The target is large ribosomal subunit protein bL21 from a Peregrinibacteria bacterium.

Target sequence: MIEFAGLKFKEFIMYAIIEDGAHQYKIEKGEILCLESKDIEEGKKFEIKQVLLVMDDKKTEIGAPFVSYTVELKVLRHFRGDKLRIFKKKAKKRYERVQGHRQNYTEVEVLSIKASK

Starting antibody Fv, numbered sequentially along each chain: VH: DVQLQESGPSLVKPSQTLSLTCSVTGDSISLDLWSWIRKFPGNRLEYMGFVILEDFPQYNPSLKSRISITRDTSKNQYYLDLNSVTTEDTATYYCANIRRGYWGQGTLVTVSA VL: DIVLTQSPATLSVTPGNSVSLSCRASQSVGSSLHWYQQKSHESPRLLIKYASTLQSGIPSRFSGSGSGTDFTLSINSVETEDFGMYFCQQSYNFPLTFGGGTKLEIK

Folding the sequences together gives this model.
């Protein structure tokens, strides 16, 4: 689509809050985040359906307990936390990490947030 | 069993800040979505807002400049602050987990000179 | 805001009879409409979620139907414990909103 007279229209950004294990995450398409370890091969895709809410610039839908949305993710890599080194490289406001404790993580990319069915 | 209990003053003067506490037992407030809802005289219910994650509150636009919802996970409590109250803020205030249908018993707050 | 209009405002019924309560939304909410009961001096109690799903522990005489903008709560063979206020509530869009309520009272 061609921009009209050099003006850009602001694109809405849909985001969701998902539940995975004992944690909840605010996510949006294209975001890279770390989850607790998944037994899924690097490069493979998987889905999360435990979606508590979805939000964009026009609406916020809240589940009772979950909204009918599916989040598709792609496994990028698996790693074990080194608190000091990894914290400096992976610091994000929404990223959860246990300090002083070595844990196994799976780094994922959010591919899509779509209504189910 | 999940239980929610509101606490705070029953009488607040106009222009002051209304401050309420919700104490939660049987579940952790570090997860899920936790709400404040009020019921006015005449049975009108208003959803005031919620907090989820560490600092992701959402407020009813009608209250946006006056409301704050915060939490203390170490005490398993979350809070309502409503600034600059008027007599029109007289209501029964509920804390709730609306996703699961859990409600506190409610606390009546009267705003009067 | 999505406005929920409940009718009738008051419904008088003799125990043993069946009733239906209406909730109409100002725009489509899909199936994201829920029903609550509130008796005097009690907190709201969830009855029906997602238009038609009975909440655990709620008697089967309660049922819900509808989608989009028109929703119905039905109570088959009303019992004396069913009298009180009934509210619909939508979760389709924030702020969440409630209907004005229907008072179910003894005839």
């Amino acid at each position: 689509m061609i921009e009209f007279a050099g003006l850009k229209f602001k694109e809405f950004i849909m985001y969701a809050i998902i539940e995975d294990g004992a944690h909840q995450y605010k996510i949006e398409k294209g975001e890279i985040l770390c989850l607790e370890s998944k037994d899924i091969e690097e490069g493979k895709k998987f889905e999360i359906k435990q979606v508590l809410l979805v939000m964009d610039d026009k609406k916020t839908e809240i589940g009772a307990p979950f909204v009918s949305y599916t989040v598709e993710l792609k496994v990028l890599r698996h790693f074990r936390g080194d608190k000091l080194r990894i914290f400096k490289k992976k610091a994000k406001k929404r990223y959860e990490r246990v300090q002083g404790h070595r844990q196994n993580y799976t780094e994922v990319e959010v591919l899509s947030i779509k209504a189910s069915k | 069993d999940v239980q929610l209990q509101e606490s705070g003053p029953s009488l607040v003067k106009p222009s002051q800040t209304l401050s309420l506490t919700c104490s939660v037992t049987g579940d952790s407030i570090s997860l899920d979505l936790w709400s404040w809802i009020r019921k006015f005289p005449g049975n009108r219910l208003e959803y005031m807002g919620f907090v989820i994650l560490e600092d992701f509150p959402q407020y009813n636009p009608s209250l946006k400049s006056r409301i704050s919802i915060t939490r203390d996970t170490s005490k398993n409590q979350y809070y309502l602050d409503l600034n600059s109250v008027t007599t029109e803020d007289t209501a029964t205030y509920y804390c709730a987990n609306i996703r699961r249908g859990y409600w506190g018993q409610g606390t009546l707050v009267t705003v009067s000179a | 805001d999505i406005v929920l209009t409940q009718s009738p405002a008051t419904l008088s019924v003799t125990p043993g009879n069946s009733v239906s309560l209406s909730c109409r939304a100002s725009q489509s909410v899909g199936s994201s409409l829920h029903w609550y009961q509130q008796k005097s001096h009690e907190s709201p109690r969830l009855l029906i979620k997602y238009a038609s799903t009975l909440q655990s522990g709620i008697p089967s005489r309660f049922s819900g139907s509808g989608s989009g903008t028109d929703f119905t709560l039905s109570i088959n063979s009303v019992e004396t414990e069913d009298f009180g206020m009934y509210f619909c509530q939508q979760s389709y869009n924030f702020p969440l909103t409630f209907g004005g309520g229907t008072k179910l009272e003894i005839k």

Every structure and binding outcome here comes from computation, not from measurement.

Q: Round 1 combines heavy D32->F, heavy L53->I and light Y50->F. The heavy D32 backbone hydrogen-bonds to target Q24, heavy L53 rests on target I17, Q24 and K26, and light Y50 bonds to the target backbone at A64 and F66. What happens?

A: The modelled interaction gets much weaker, and no reliable pose emerges. Losing the light Y50 hydroxyl is a plausible cause, but the three replacements cannot be judged separately.

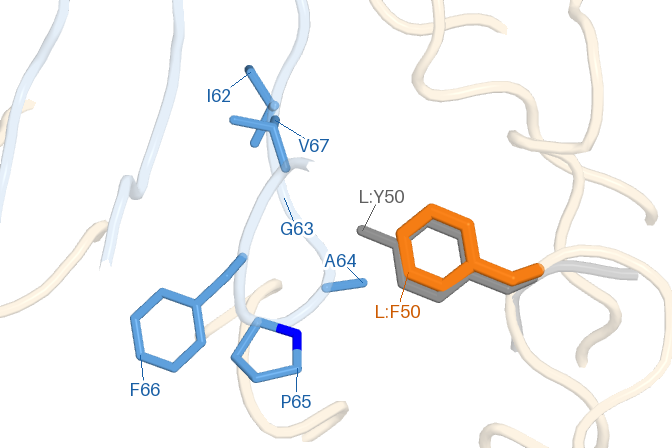
Light Y50->F is overlaid on the earlier pose near target A64 and F66, with the old side chain gray, the new one orange and target residues blue. The close-ups each come from a single predicted structure, whose polar contacts are dashed; the description keeps to bonds found in a majority of the models.

Q: Heavy Q58 lies against target M55. What does heavy Q58->M do in round 2?

A: It is expected to enhance affinity, and this variant becomes the current lead. The methionine contacts target T60 instead, and light S91 gains packing against target I62. A flexible, nonpolar side chain may suit the threonine's methyl group.

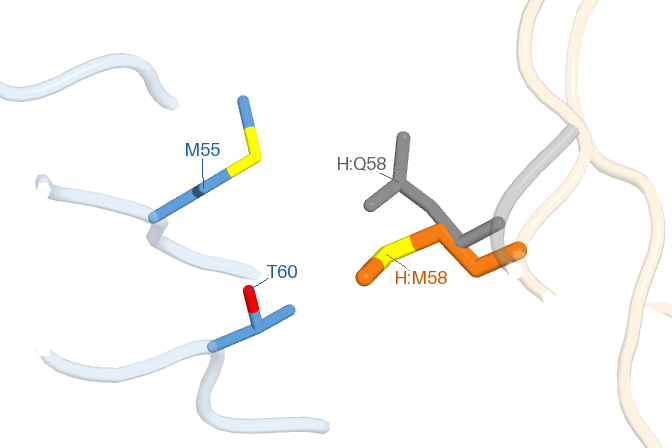
Heavy Q58->M is shown with target M55 and T60.

Q: Round 3 tries heavy R99->K, light H34->I and light Y92->S. Heavy R99 contacts target L52, G63 and P65, bonding to the P65 backbone. Light H34 grazes target A64, while light Y92 touches and hydrogen-bonds to target K59. How does the set fare?

A: It underperforms badly in silico and cannot be placed with confidence. The shorter side chains may give up useful bonds, though no single replacement can be blamed.

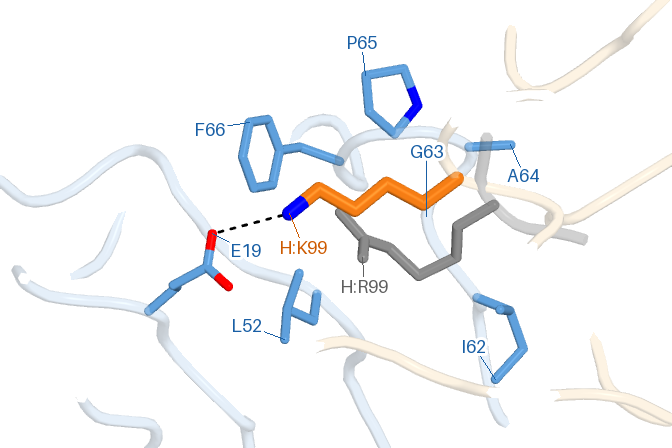
Heavy R99->K appears near target L52, G63 and P65.

Q: Heavy L31 touches target A22, H23 and Q24. What follows from heavy L31->Y in round 4?

A: Predicted binding is about the same, so the current lead stays. Tyrosine keeps only the contact with target Q24, suggesting that the exact packing here matters little.

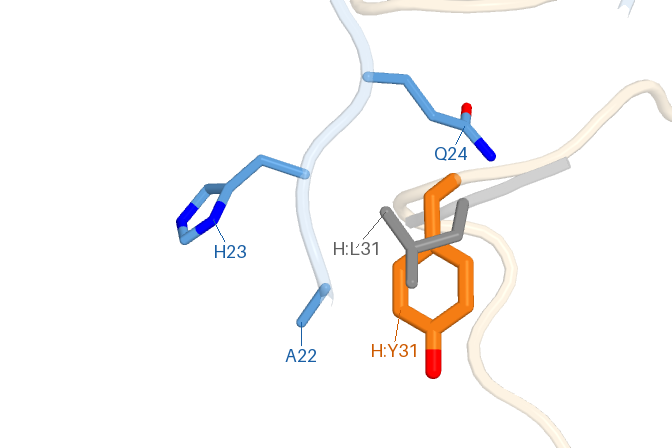
Heavy L31->Y is drawn beside target A22, H23 and Q24.

Q: Round 5 makes heavy L31->I at that same site, with light S32->G and light F94->Y. Light S32 hydrogen-bonds to target E61, and light F94 lies against target T60, pairing backbone to backbone. What is the effect?

A: The predicted effect is strongly negative, with no dependable pose. Glycine cannot make serine's side-chain bond, and tyrosine adds a hydroxyl that needs room. Either could contribute, but neither is tested alone.

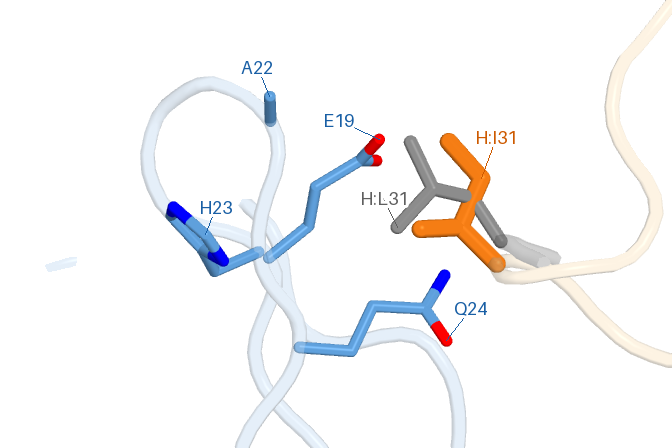
Heavy L31->I is shown with target E19, A22, H23 and Q24.

Q: Round 6 makes only heavy R99->Y. How does a ring compare with the arginine that contacts target L52, G63 and P65?

A: It is expected to reduce affinity sharply. Tyrosine bonds to the target L52 backbone and touches L52, I62 and G63, but loses P65. Heavy D32 gains a bond to target Q24, while heavy F56 leaves target I17. The rigid ring may fit this loop poorly and disturb packing elsewhere.

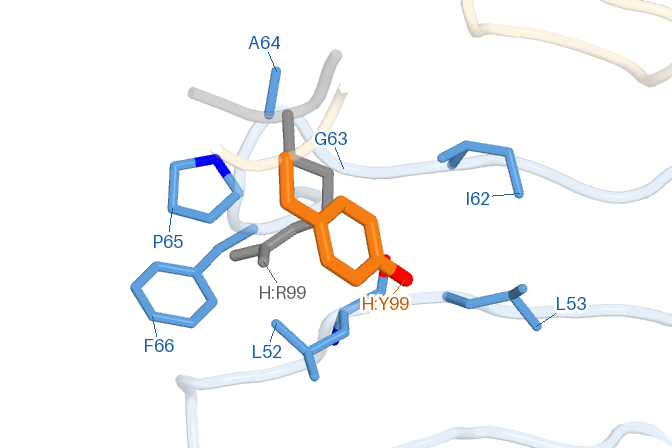
Heavy R99->Y appears among target L52, I62, G63 and P65.

Q: Round 7 joins heavy L53->F, heavy R99->K and light N93->V. Heavy L53 covers target I17, Q24 and K26, and heavy R99 holds the target loop at P65. Light N93 touches target K59 and bonds to the T60 backbone. Which way does the prediction move?

A: The modelled interaction gets far weaker, and the pose is uncertain. Lysine at heavy 99 is a suspect shared with round 3, but both times it comes with other replacements.

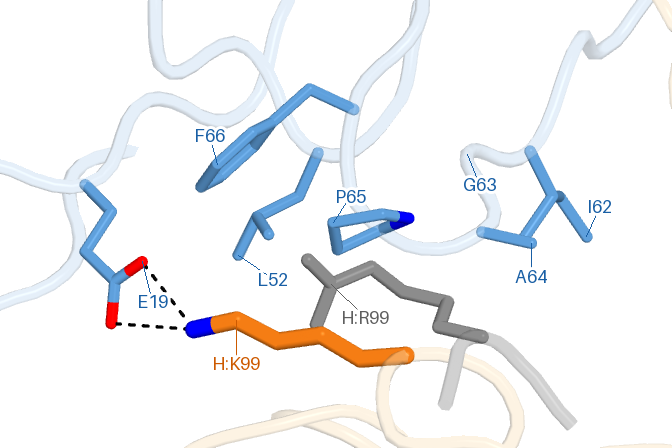
Heavy R99->K is drawn with target E19, L52 and I62 through F66.

Q: Round 8 brings heavy L31->F, D32->G and R99->N. The old residues respectively meet target A22 through Q24, bond to Q24, and contact L52, G63 and P65. What results?

A: Predicted binding is essentially unchanged, and the set is not kept. Heavy N99 bonds to the target G63 backbone and touches P65. Heavy F31 meets target A22, heavy G32 only brushes the target, and heavy I52 gains target Q24. A neutral total could hide opposing effects.

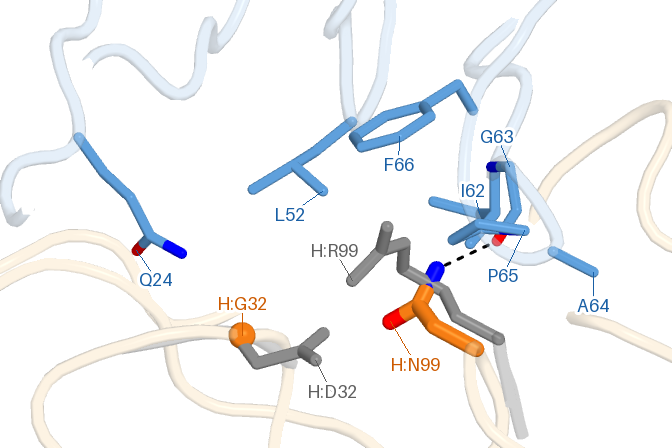
Heavy R99->N and D32->G are shown with target Q24, G63 and P65.

Q: Light L96 sits against target I62. What does light L96->F do in round 9?

A: The variant underperforms by a wide margin in silico, leaving no trustworthy pose. Both side chains are hydrophobic, so the ring's size or shape is the likely problem.

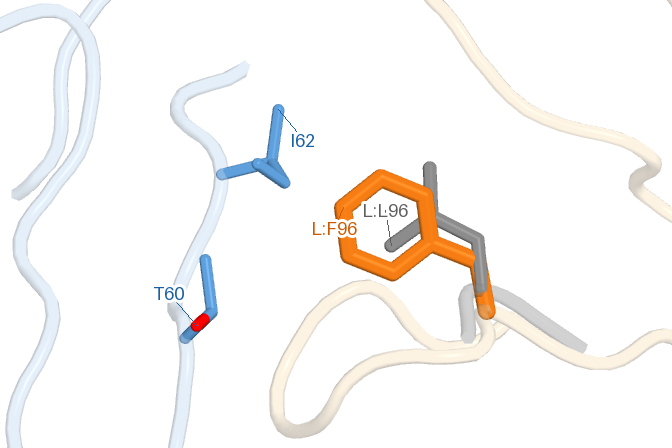
Light L96->F is overlaid on the earlier pose beside target T60 and I62.

Q: Light H34 makes only glancing contact with target A64. How does light H34->Y fare in round 10?

A: The predicted effect is negative. Tyrosine does settle against target A64, but light S32 loses its bond to target E61, and light S91 loses one to the target I62 backbone. The added bulk may push these neighbours out of position.

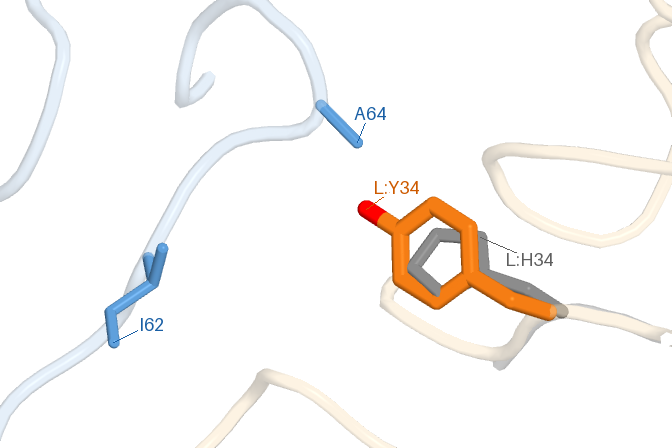
Light H34->Y appears with target I62 and A64.

Q: Round 11 tries light L96->Y, again changing the leucine that touches target I62. What happens with this side chain?

A: It is expected to reduce affinity greatly, and the binder again has no well-defined placement. Two aromatic replacements now suggest that the space beside target I62 is too tight for a ring.

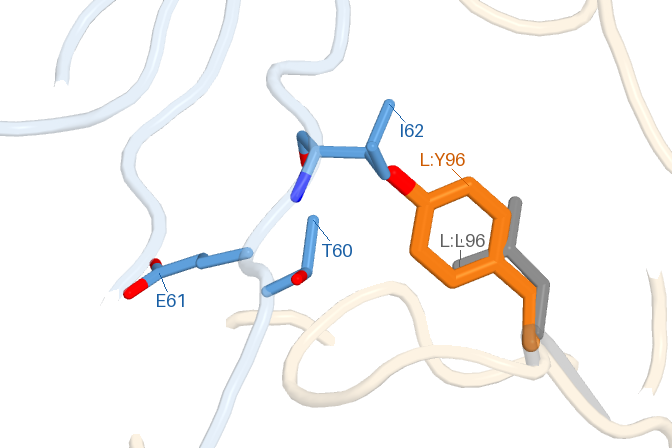
Light L96->Y is overlaid on the earlier pose near target T60, E61 and I62.

Q: Round 12 takes heavy R99->N alone, replacing the arginine that spans target L52, G63 and P65. What is the outcome?

A: The modelled interaction gets stronger, and heavy N99 joins M58 in the current lead. Asparagine retains packing against target P65. Heavy L31 trades target Q24 for E19, and the heavy D32 backbone bonds to E19, although this brings two negative charges close. A compact amide may let the heavy chain seat more comfortably.

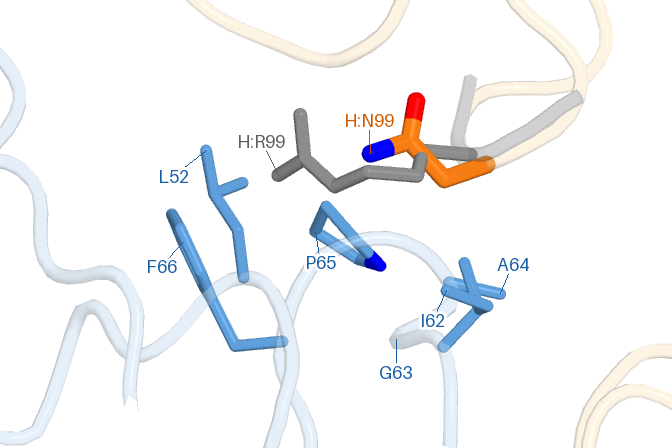
Heavy R99->N is shown near target L52, G63 and P65.

Q: Round 13 combines heavy I29->L, heavy W34->S and light N93->D. Neither heavy residue contacts the target consistently, while light N93 touches target K59 and bonds to the T60 backbone. How does this compare?

A: It outperforms the current lead in silico, and all three replacements carry forward. Light D93 keeps the same contacts, and its charge may suit target K59. Heavy L29 and S34 make no lasting contact, yet heavy R100 gains a salt bridge to target E19. Heavy L31 lets go of target E19 and A22, and heavy D32 loses its bond to E19. The loops may be rearranging, but the credit belongs to the set.

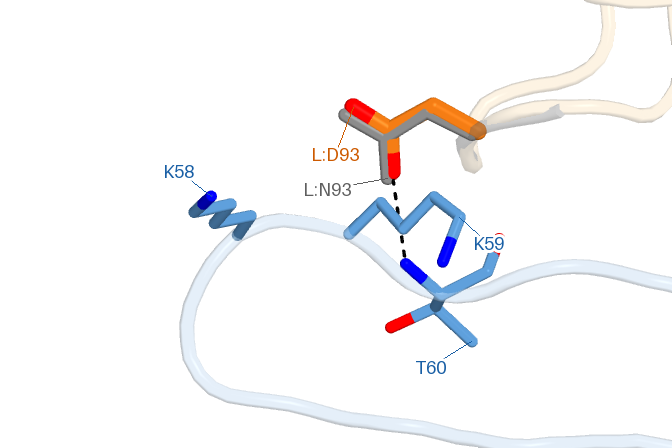
Light N93->D is drawn with target K58, K59 and T60.

Q: Round 14 tests heavy M58->Y, heavy N99->S and light L96->S. Heavy M58 touches target T60, heavy N99 now bonds to the target backbone at G63 and P65, and light L96 meets target I62. What follows?

A: The predicted effect is strongly negative. Heavy Y58 reaches target L53 and T60, but heavy S99 only skims the loop and light S96 loses steady contact. Light F94 takes up packing on target I62 as light S91 gives it up, and heavy F56 leaves target Y15. The serines may be too short for their sites, though neither is isolated.

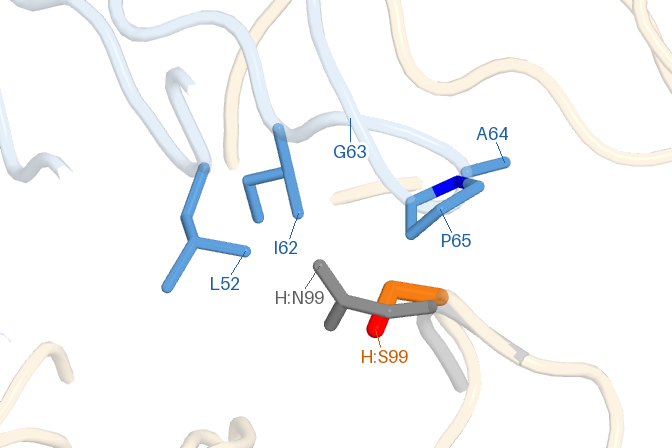
Heavy N99->S appears near target G63, A64 and P65.

Q: Heavy G101 has no consistent target contact. What does heavy G101->A do in round 15?

A: The modelled interaction holds about level, and the current lead keeps its glycine. Alanine makes no steady contact either. Heavy D32 gains packing on target Q24, perhaps offsetting the loss of heavy L33 from target I62 and of a light K49 bond to the target A64 backbone.

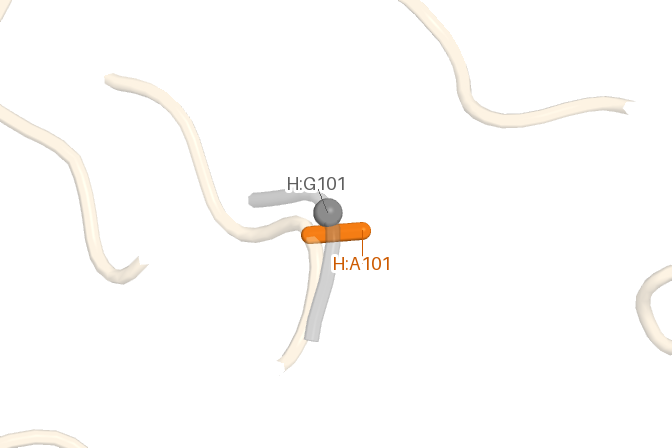
Heavy G101->A is shown with no target residue close enough to draw.

Q: Round 16 makes heavy L29->G, heavy M58->E and light D93->N. Heavy L29 has no regular target partner, heavy M58 rests on target T60, and light D93 engages target K59 and T60. How does the set do?

A: It is expected to reduce affinity. Heavy E58 leaves target T60 and merely grazes Y15, and light K49 loses its bond to target A64. Heavy G29 has no steady contact, and light N93 preserves the existing ones. Lost methionine packing, lost charge pairing or a looser loop could each contribute.

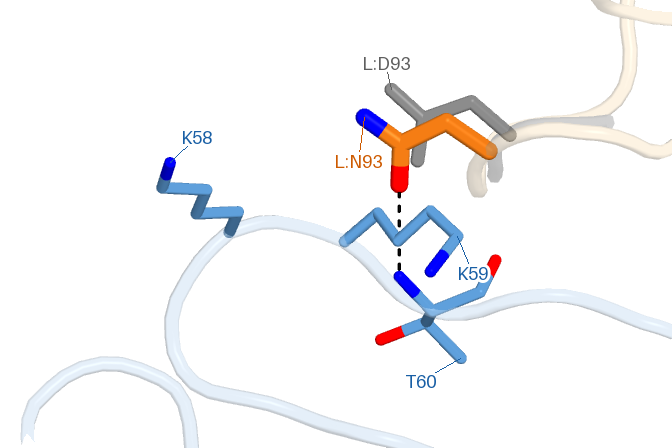
Light D93->N is drawn beside target K58, K59 and T60.

Q: Round 17 combines heavy L31->F, D32->G and G101->A. Heavy L31 and G101 lack stable target contacts, and heavy D32 sits near the similarly charged target E19. What happens?

A: The variant outperforms the current lead in silico and replaces it. None of the new residues touches the target steadily. However, heavy L33 gains target L53, and heavy N99 touches target L52 and bonds to its backbone. Heavy F50 loses target I62, and light K49 loses its bond to target A64.

Relief of charge repulsion is a plausible reason, though it is not isolated. Heavy D32 is seen close to the charge of target E19 only from round 12, which could explain why the round 8 set brings no gain.

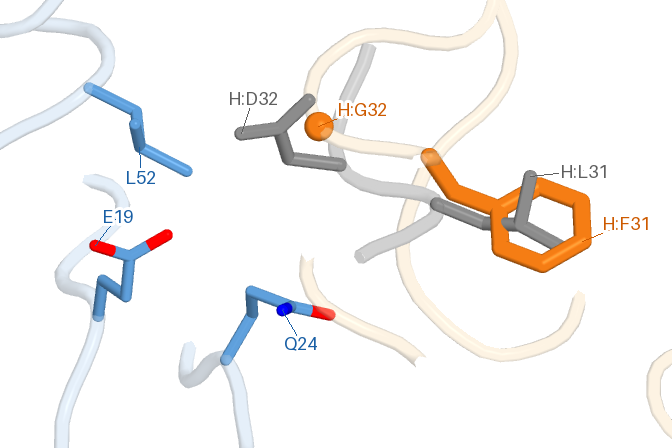
Heavy D32->G and L31->F are shown with target E19, Q24 and L52.

The round 17 design is the best overall, with a confidently modelled interface and far stronger predicted binding than the start. It carries heavy I29->L, L31->F, D32->G, W34->S, Q58->M, R99->N and G101->A, plus light N93->D.

Final sequence: VH: DVQLQESGPSLVKPSQTLSLTCSVTGDSLSFGLSSWIRKFPGNRLEYMGFVILEDFPMYNPSLKSRISITRDTSKNQYYLDLNSVTTEDTATYYCANINRAYWGQGTLVTVSA VL: DIVLTQSPATLSVTPGNSVSLSCRASQSVGSSLHWYQQKSHESPRLLIKYASTLQSGIPSRFSGSGSGTDFTLSINSVETEDFGMYFCQQSYDFPLTFGGGTKLEIK

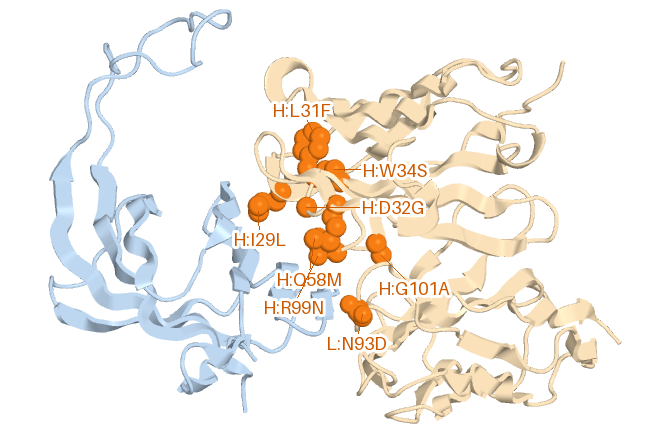
The whole final complex shows the target in pale blue and the binder in pale orange, with side chains that differ from the start as orange spheres.

The predictions favor a light chain that follows the target from K59 to F66, largely by bonding to its backbone. Light S91 and F94 pair with target I62 and T60, light S32 bonds to target E61, and light Y50 bonds to target A64 and F66. Light Y92 and D93 lie against target K59, where a negative charge may help. Beside target I62, light 96 does best with leucine, a medium-sized aliphatic side chain.

On the heavy chain, the favored design uses hydrophobic L33, F50, I52, L53 and F56 to cover the target's strands around Y15, I17, K26, L53 and I62. Single replacements support flexible, nonpolar methionine at heavy 58 and compact, hydrogen-bonding asparagine at heavy 99. Heavy S28 and L29 end up meeting target A22, and heavy R100 supplies a positive partner for target E19.

The predictions argue against aromatic rings at light 96 and against tyrosine at light 34 or heavy 99. Less certainly, because the evidence comes from combined replacements, they also disfavor acids at heavy 32 and 58, lysine at heavy 99, and serine at heavy 99 or light 96.